Engineer: How does a nanobody cover a largely helical surface where greasy side chains lie among charged ones, without stranding a charge? The target is a type II toxin-antitoxin RelE/ParE family toxin from Photorhabdus.

Target: MSSVIVTPAATRDINRLIDFLYQRDTVAAKSALSIISKHIQALESNVLSGRPTEIYPLFELIIPFGGTGYILLYRELPGSNTRYILAIRHQREINYKH

Starting nanobody: QVQLQESGGGLVQAGGSLRLSCKASGITFSDVMTTWYRQAPGKERELVALITTGGHAVTVDSVKGRFTISRDNVQNTVYLEMNNLKPEDTAVYYCNAQDLGSGPSYWGQGTQVTVSS

A model of the two together, with the target as the first chain:
Amino acid sequence: MSSVIVTPAATRDINRLIDFLYQRDTVAAKSALSIISKHIQALESNVLSGRPTEIYPLFELIIPFGGTGYILLYRELPGSNTRYILAIRHQREINYKH
Amino acid sequence: QVQLQESGGGLVQAGGSLRLSCKASGITFSDVMTTWYRQAPGKERELVALITTGGHAVTVDSVKGRFTISRDNVQNTVYLEMNNLKPEDTAVYYCNAQDLGSGPSYWGQGTQVTVSS
């Protein structure tokens, strides 16, 4: 079982995504939190694991939501039981801030 | 120094209501994302509701329609209104404030909510 830490950067991403969705679709905004939270919990319990990126030790997990979804970037070092969530982006927002 | 103080917990009968408060000193709630978490004995801490710096409130599906998060900028206080409470809502409820700059995350000490069947 891995522990998960949501970094300040990922928290800023959640704040921005919720505010953006709220202005466009309040129903989607309310659902997005639940879906993101469920996937974070799945990482913590090892029910899900992301795929490796080109940059070791970075991994990404696709979070499906509606017709698109979110991409969650996390770091996991060998020998560590901790996954650090670094960024969360909507699929149309392909830039990650590291 | 930043401090968060939760209050308003207690023992309530199923179907009842409680209002939790999180009062802050050392930060201004309109500058942070505020989240309510809960942790039942033997379970992992889980997110329940959040309110963004922009004032947009959201809840998870398990409490949708029953819980409401709100913020009073004059009182520098965040609330969690809990209605139609169920025994499975029994937990310690924690307030969390996350500075969106480079600052750290802050936690309160928690307030116990117990819902009798």

Analyst: All structures and interface outcomes here are computed, not measured. Numbering is sequential along each chain, not by an antibody scheme. Each variant builds on the template, the best design so far.

Engineer: What does p.Thr52Pro do in the binder's CDR2?

Analyst: It underperforms in silico, with no reliable pose. Thr52 lies against target Asn15 and Ile18 and hydrogen-bonds to Asp19. Proline has no donor, which may explain the loss.

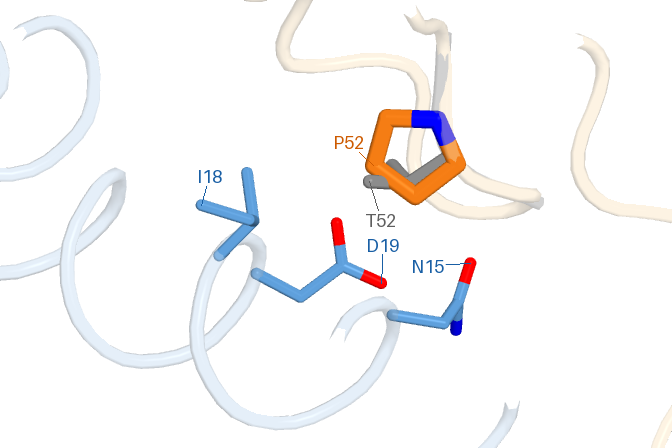
Replacement p.Thr52Pro near target Asn15, Ile18 and Asp19, with the old side chain gray, the new orange and the target blue. Here and below, any dashes link polar atoms that lie close in one sampled model; a bond that most other predictions lack is treated as absent in the text.

Engineer: And nearby, p.Gly54Pro?

Analyst: It is predicted to be deleterious, and its placement is uncertain. Gly54 only grazes target Asp19, so I suspect proline's ring restricts the loop's shape.

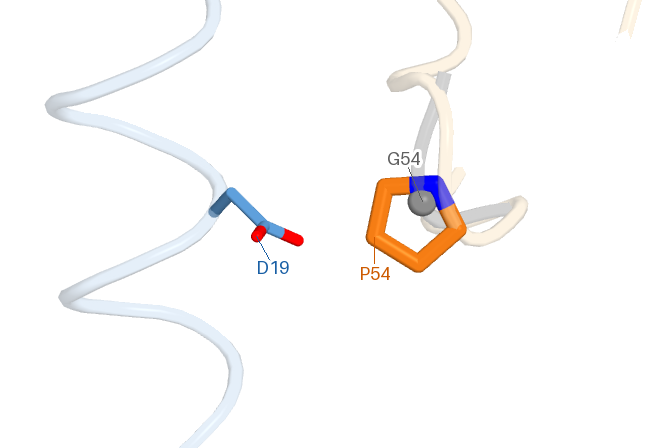
Replacement p.Gly54Pro beside target Asp19.

Engineer: What about p.Gly103Gln in CDR3?

Analyst: That is predicted to be neutral, so the template stays. Gly103 just brushes target Pro8, and no dependable pose shows where glutamine goes.

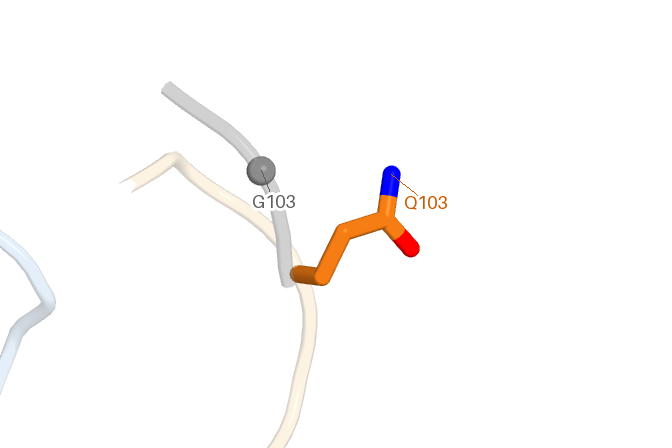
Replacement p.Gly103Gln, with no target residue close enough to draw.

Engineer: And p.Gly103Val?

Analyst: It is inferior by the score, again without a trustworthy pose. Since glutamine is tolerated in this template, valine's branching near the backbone may matter more than size.

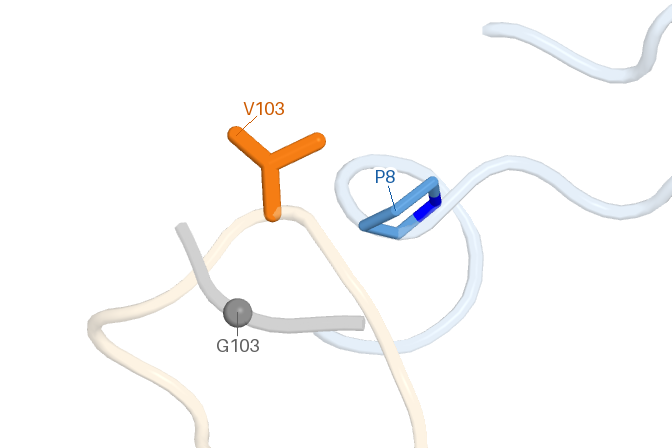
Replacement p.Gly103Val beside target Pro8.

Engineer: How does p.His56Arg + p.Thr59Arg fare in CDR2?

Analyst: The pair underperforms in silico and cannot be placed confidently. His56 hydrogen-bonds to target Asp19 and touches Tyr22, while Thr59 skims Lys30 and Leu33. Arginine might suit Asp19 but repel Lys30; neither replacement is isolated.

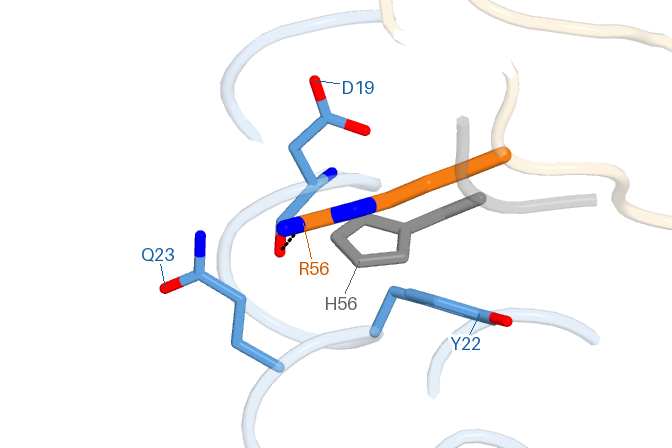
Replacement p.His56Arg near target Asp19, Tyr22 and Gln23.

Engineer: What of p.Gln98Val + p.Leu100Ser in CDR3?

Analyst: This variant outperforms the start in silico and becomes the template. Gln98 lay against target Pro8 and Thr11; Val98 meets Thr11 and Arg12. Ser100 gives up leucine's contacts with Arg12 and Asn15, but the backbones of binder Asp99 and Gly103 now hydrogen-bond to Arg12, and Asp99 adds a salt bridge. Together, the smaller side chains may let the loop settle around that arginine.

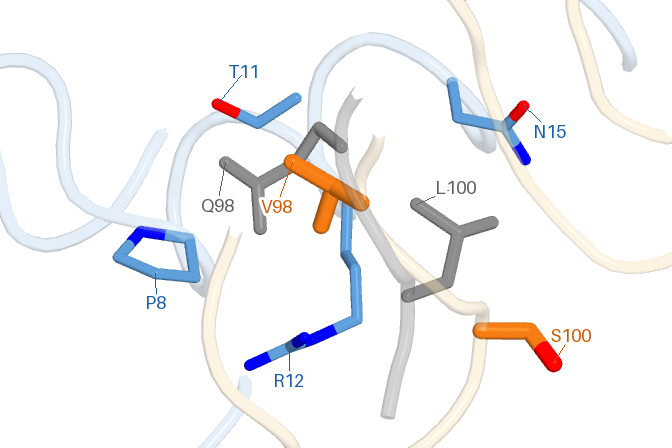
Replacements p.Gln98Val + p.Leu100Ser near target Pro8, Thr11, Arg12 and Asn15.

Engineer: Between those two, what does p.Asp99Ile do?

Analyst: It is predicted to be strongly deleterious, with no credible pose. Isoleucine cannot form aspartate's salt bridge to target Arg12 and may also disturb the backbone bond.

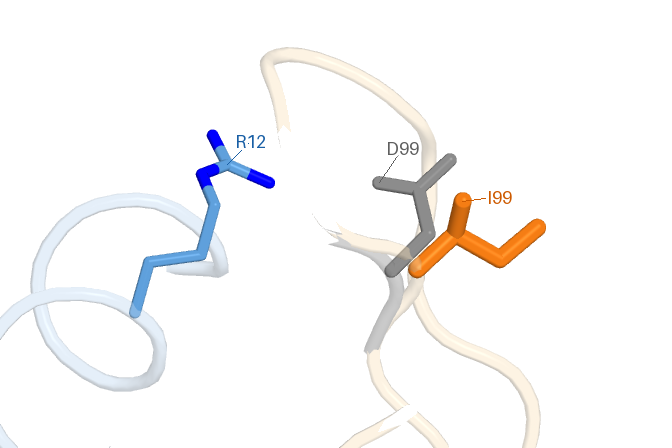
Replacement p.Asp99Ile beside target Arg12.

Engineer: And p.Val58Phe + p.Pro104Ser, spanning CDR2 and CDR3?

Analyst: By the score, the pair is inferior. Val58 sits against target Ile18, Tyr22 and Leu33, whereas Phe58 meets Ser37 and Lys38 in a shifted pose, and binder Thr52 loses its Asp19 bond. The ring may be too bulky, though position 104, which has no steady target contact either way, could affect loop shape.

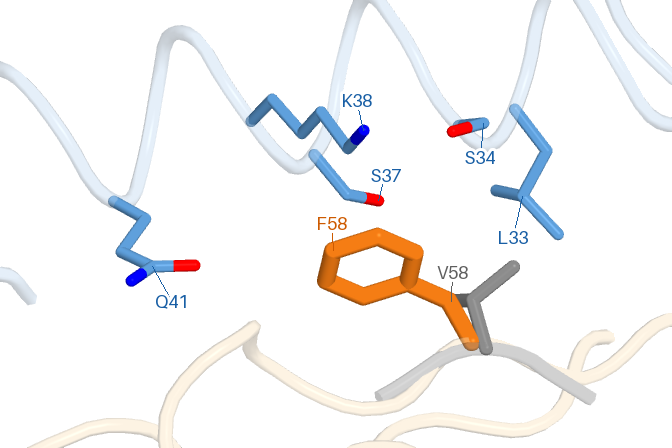
Replacement p.Val58Phe near target Leu33, Ser37 and Lys38.

Engineer: What about p.Ser100His + p.Ser102Thr in CDR3?

Analyst: The variant ties with the template in silico and is not kept. Both positions only graze target Arg12 before and after, which may explain the tolerance.

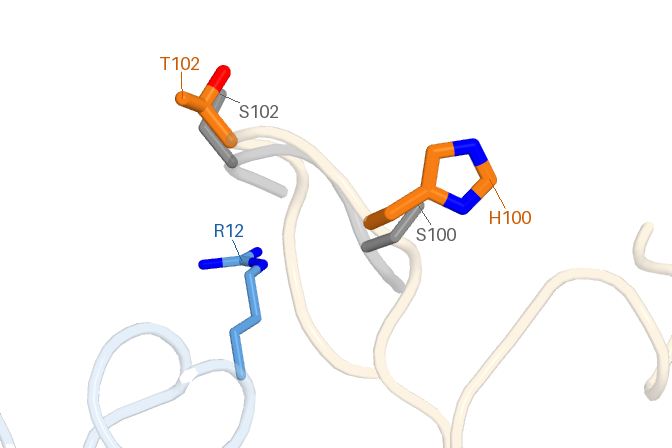
Replacements p.Ser100His + p.Ser102Thr beside target Arg12.

Engineer: How does p.His56Ile do in CDR2?

Analyst: It is superior by the score and becomes the template. The pose shifts, and both position 56 and binder Thr52 lose their hydrogen bonds to target Asp19. Isoleucine instead nestles among Ile18, Tyr22, Leu33 and Lys30, whose long stem is also greasy. Covering that patch apparently outweighs the polar bonds.

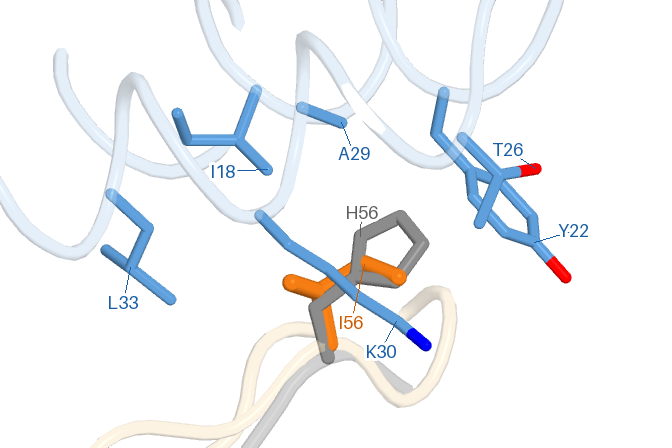
Replacement p.His56Ile among target Ile18, Tyr22, Lys30 and Leu33.

Engineer: And p.Leu50Ile + p.Gly101Ser, in CDR2 and CDR3?

Analyst: The pair outperforms the template in silico by a wide margin and takes its place. Ile50 touches target Leu33 as leucine did. Position 101 loses its backbone bond to Arg12, while binder Ser102 gains one. Binder Ile56 also reaches target Ala29, and binder Lys64 no longer sits near the like charge of target Lys38. This variant cannot apportion the credit.

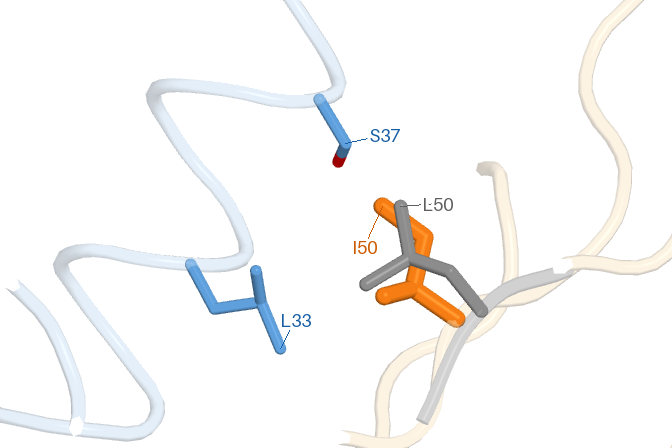
Replacement p.Leu50Ile near target Leu33 and Ser37.

Engineer: What does p.Val98Ser + p.Gly103Pro do to CDR3?

Analyst: It is far inferior by the score, and the pose is unresolved. Val98 covers target Pro8, Thr11 and Arg12, and the Gly103 backbone bonds to Arg12. Serine offers less nonpolar surface and proline constrains the backbone; either could be responsible.

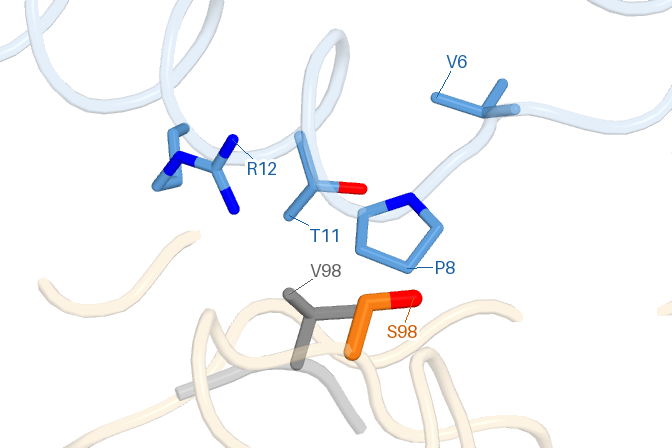
Replacement p.Val98Ser near target Pro8, Thr11 and Arg12.

Engineer: And p.Ile56Leu + p.Ser101Gln?

Analyst: That variant underperforms in silico. Leu56 trades target Ile18 for Leu33, which binder Ile50 stops touching. Gln101, like serine, only brushes Arg12. The patch may be sensitive to branching, but glutamine could share the blame.

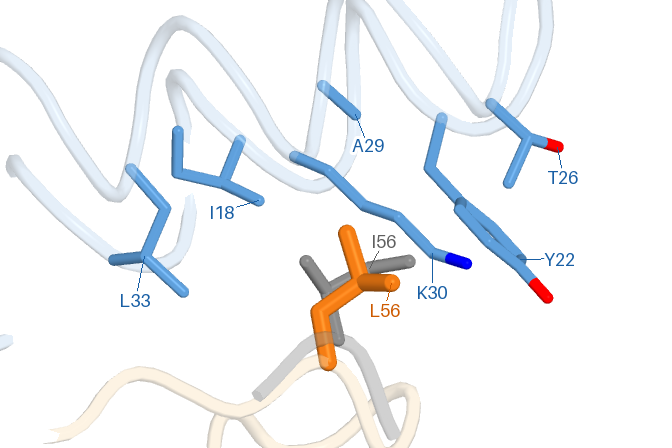
Replacement p.Ile56Leu among target Ile18, Tyr22, Ala29 and Leu33.

Engineer: What about p.Ile56Met + p.Gly103Gln?

Analyst: The prediction is strongly deleterious. Met56 keeps isoleucine's partners and Gln103 keeps the backbone bond to target Arg12, so the replaced residues' contacts do not explain it. Elsewhere, binder Ile50 leaves target Leu33 and binder Val98 leaves Pro8, suggesting a poorer overall fit.

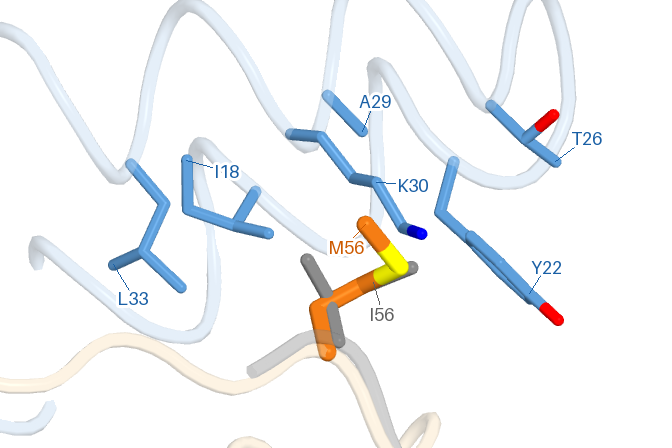
Replacement p.Ile56Met among target Ile18, Tyr22, Ala29 and Lys30.

Engineer: How does p.Ser100Asp fare?

Analyst: It underperforms badly in silico. Like serine, aspartate only skims target Arg12 and Asn15. Binder Asp99 regains a salt bridge to Arg12, but Ser102 loses its backbone bond there. A second neighbouring carboxylate may unsettle the loop.

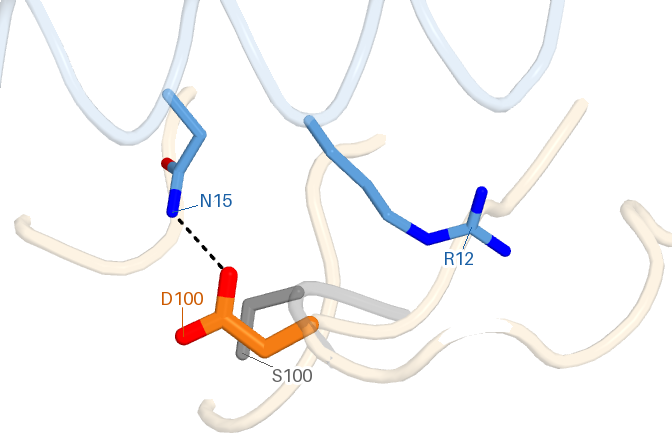
Replacement p.Ser100Asp near target Arg12 and Asn15.

Engineer: And p.Ile50Leu + p.Ile56His, restoring the starting residues?

Analyst: The score rates it far inferior. Leu50 still touches target Leu33, but the pose shifts and His56 returns to Asp19, leaving Ile18, Ala29 and Lys30. That fits the earlier preference for isoleucine at 56, though position 50 may contribute.

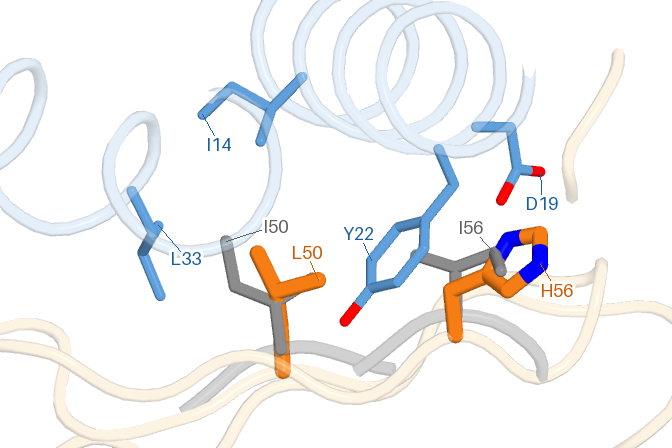
Replacements p.Ile50Leu + p.Ile56His near target Asp19, Tyr22 and Leu33.

Engineer: What about reverting with p.Ser101Gly?

Analyst: It is predicted to be deleterious. Gly101 recovers its backbone bond to target Arg12 while binder Ser102 loses its own. Serine therefore helps in this template despite minimal contact, perhaps by shaping the loop.

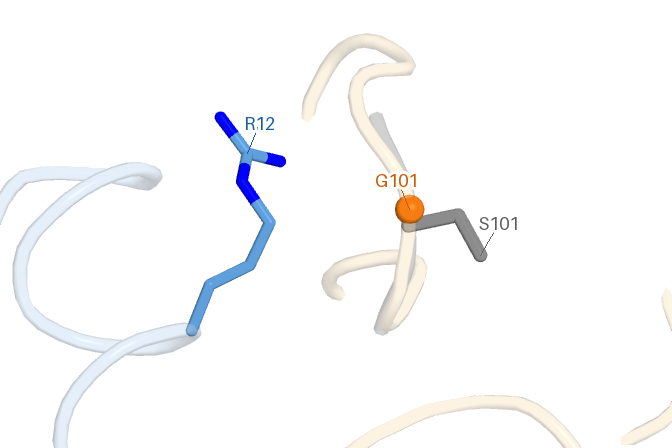
Replacement p.Ser101Gly beside target Arg12.

Engineer: And p.Gly103Asn?

Analyst: It is markedly inferior by the score. Asn103 loses glycine's backbone bond and merely grazes target Pro8 and Arg12, and binder Val98 loses its Arg12 contact too. With the loop now gathered around the arginine, glycine's flexibility probably matters more than it did initially.

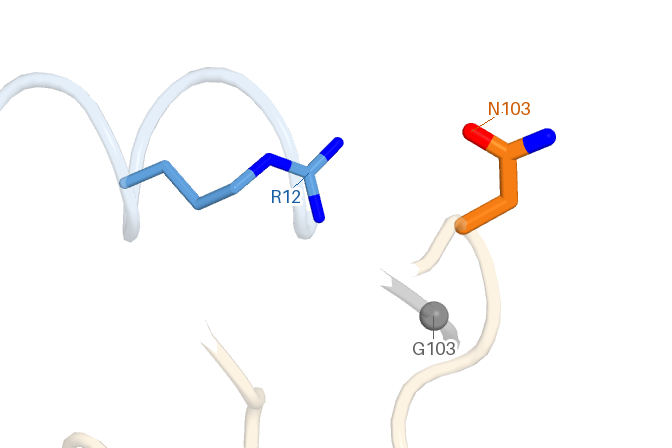
Replacement p.Gly103Asn beside target Arg12.

Engineer: What does p.Asp99Glu + p.Gly103Ser do?

Analyst: It underperforms heavily in silico. Ser103 retains the backbone bond to target Arg12, but Glu99 and binder Ser102 lose theirs. Keeping the negative charge is evidently insufficient, though either replacement could be distorting the loop.

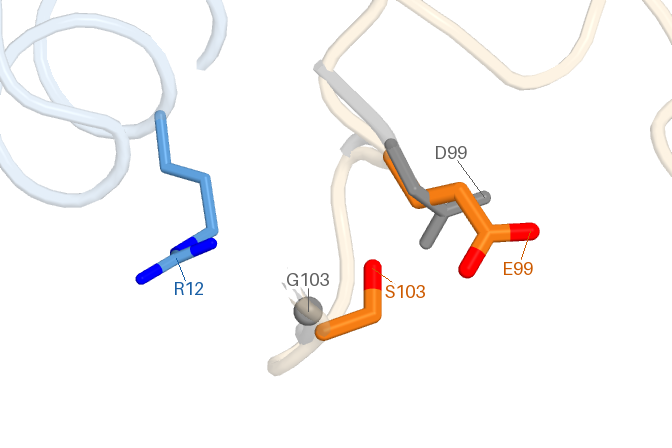
Replacements p.Asp99Glu + p.Gly103Ser beside target Arg12.

Engineer: Which design is best overall?

Analyst: The one carrying p.Leu50Ile + p.His56Ile + p.Gln98Val + p.Leu100Ser + p.Gly101Ser. It far outperforms the start in silico, with a confidently predicted interface.

Final nanobody: QVQLQESGGGLVQAGGSLRLSCKASGITFSDVMTTWYRQAPGKERELVAIITTGGIAVTVDSVKGRFTISRDNVQNTVYLEMNNLKPEDTAVYYCNAVDSSSGPSYWGQGTQVTVSS

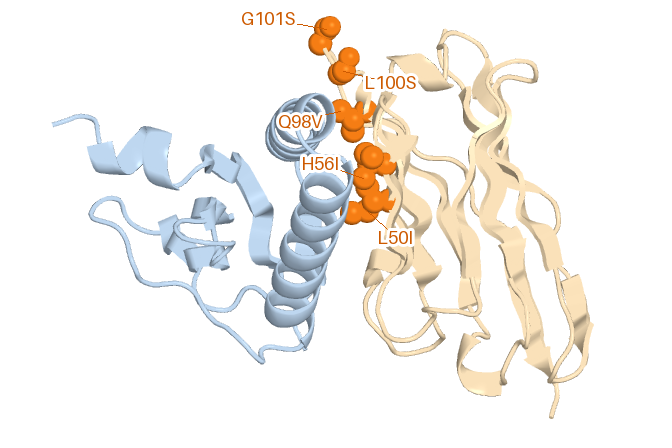
The final complex, with the target pale blue, the binder pale orange and side chains differing from the start as orange spheres.

Engineer: So what does this target want from a binder?

Analyst: The predictions favor compact, branched hydrophobic side chains on its helical patch: binder Ile56 against target Ile18, Tyr22, Ala29 and Lys30, with Ile50 and Val58 on Leu33. Binder Met33 covers target Thr11, Ile14 and Asn15, Thr52 rests on Ile18, and Thr53 hydrogen-bonds to Asn15.

They also favor a CDR3 that holds target Arg12 through the backbones of Asp99, Ser102 and Gly103, with Val98 alongside and serine at 101. Position 100 accepts serine or, in an earlier template, histidine.

The predictions disfavor proline at binder 52 or 54, histidine at 56, aspartate at 100, and replacing Asp99 or Gly103 once the loop engages Arg12. Phenylalanine at 58 is suspect too, though it appears only in a pair.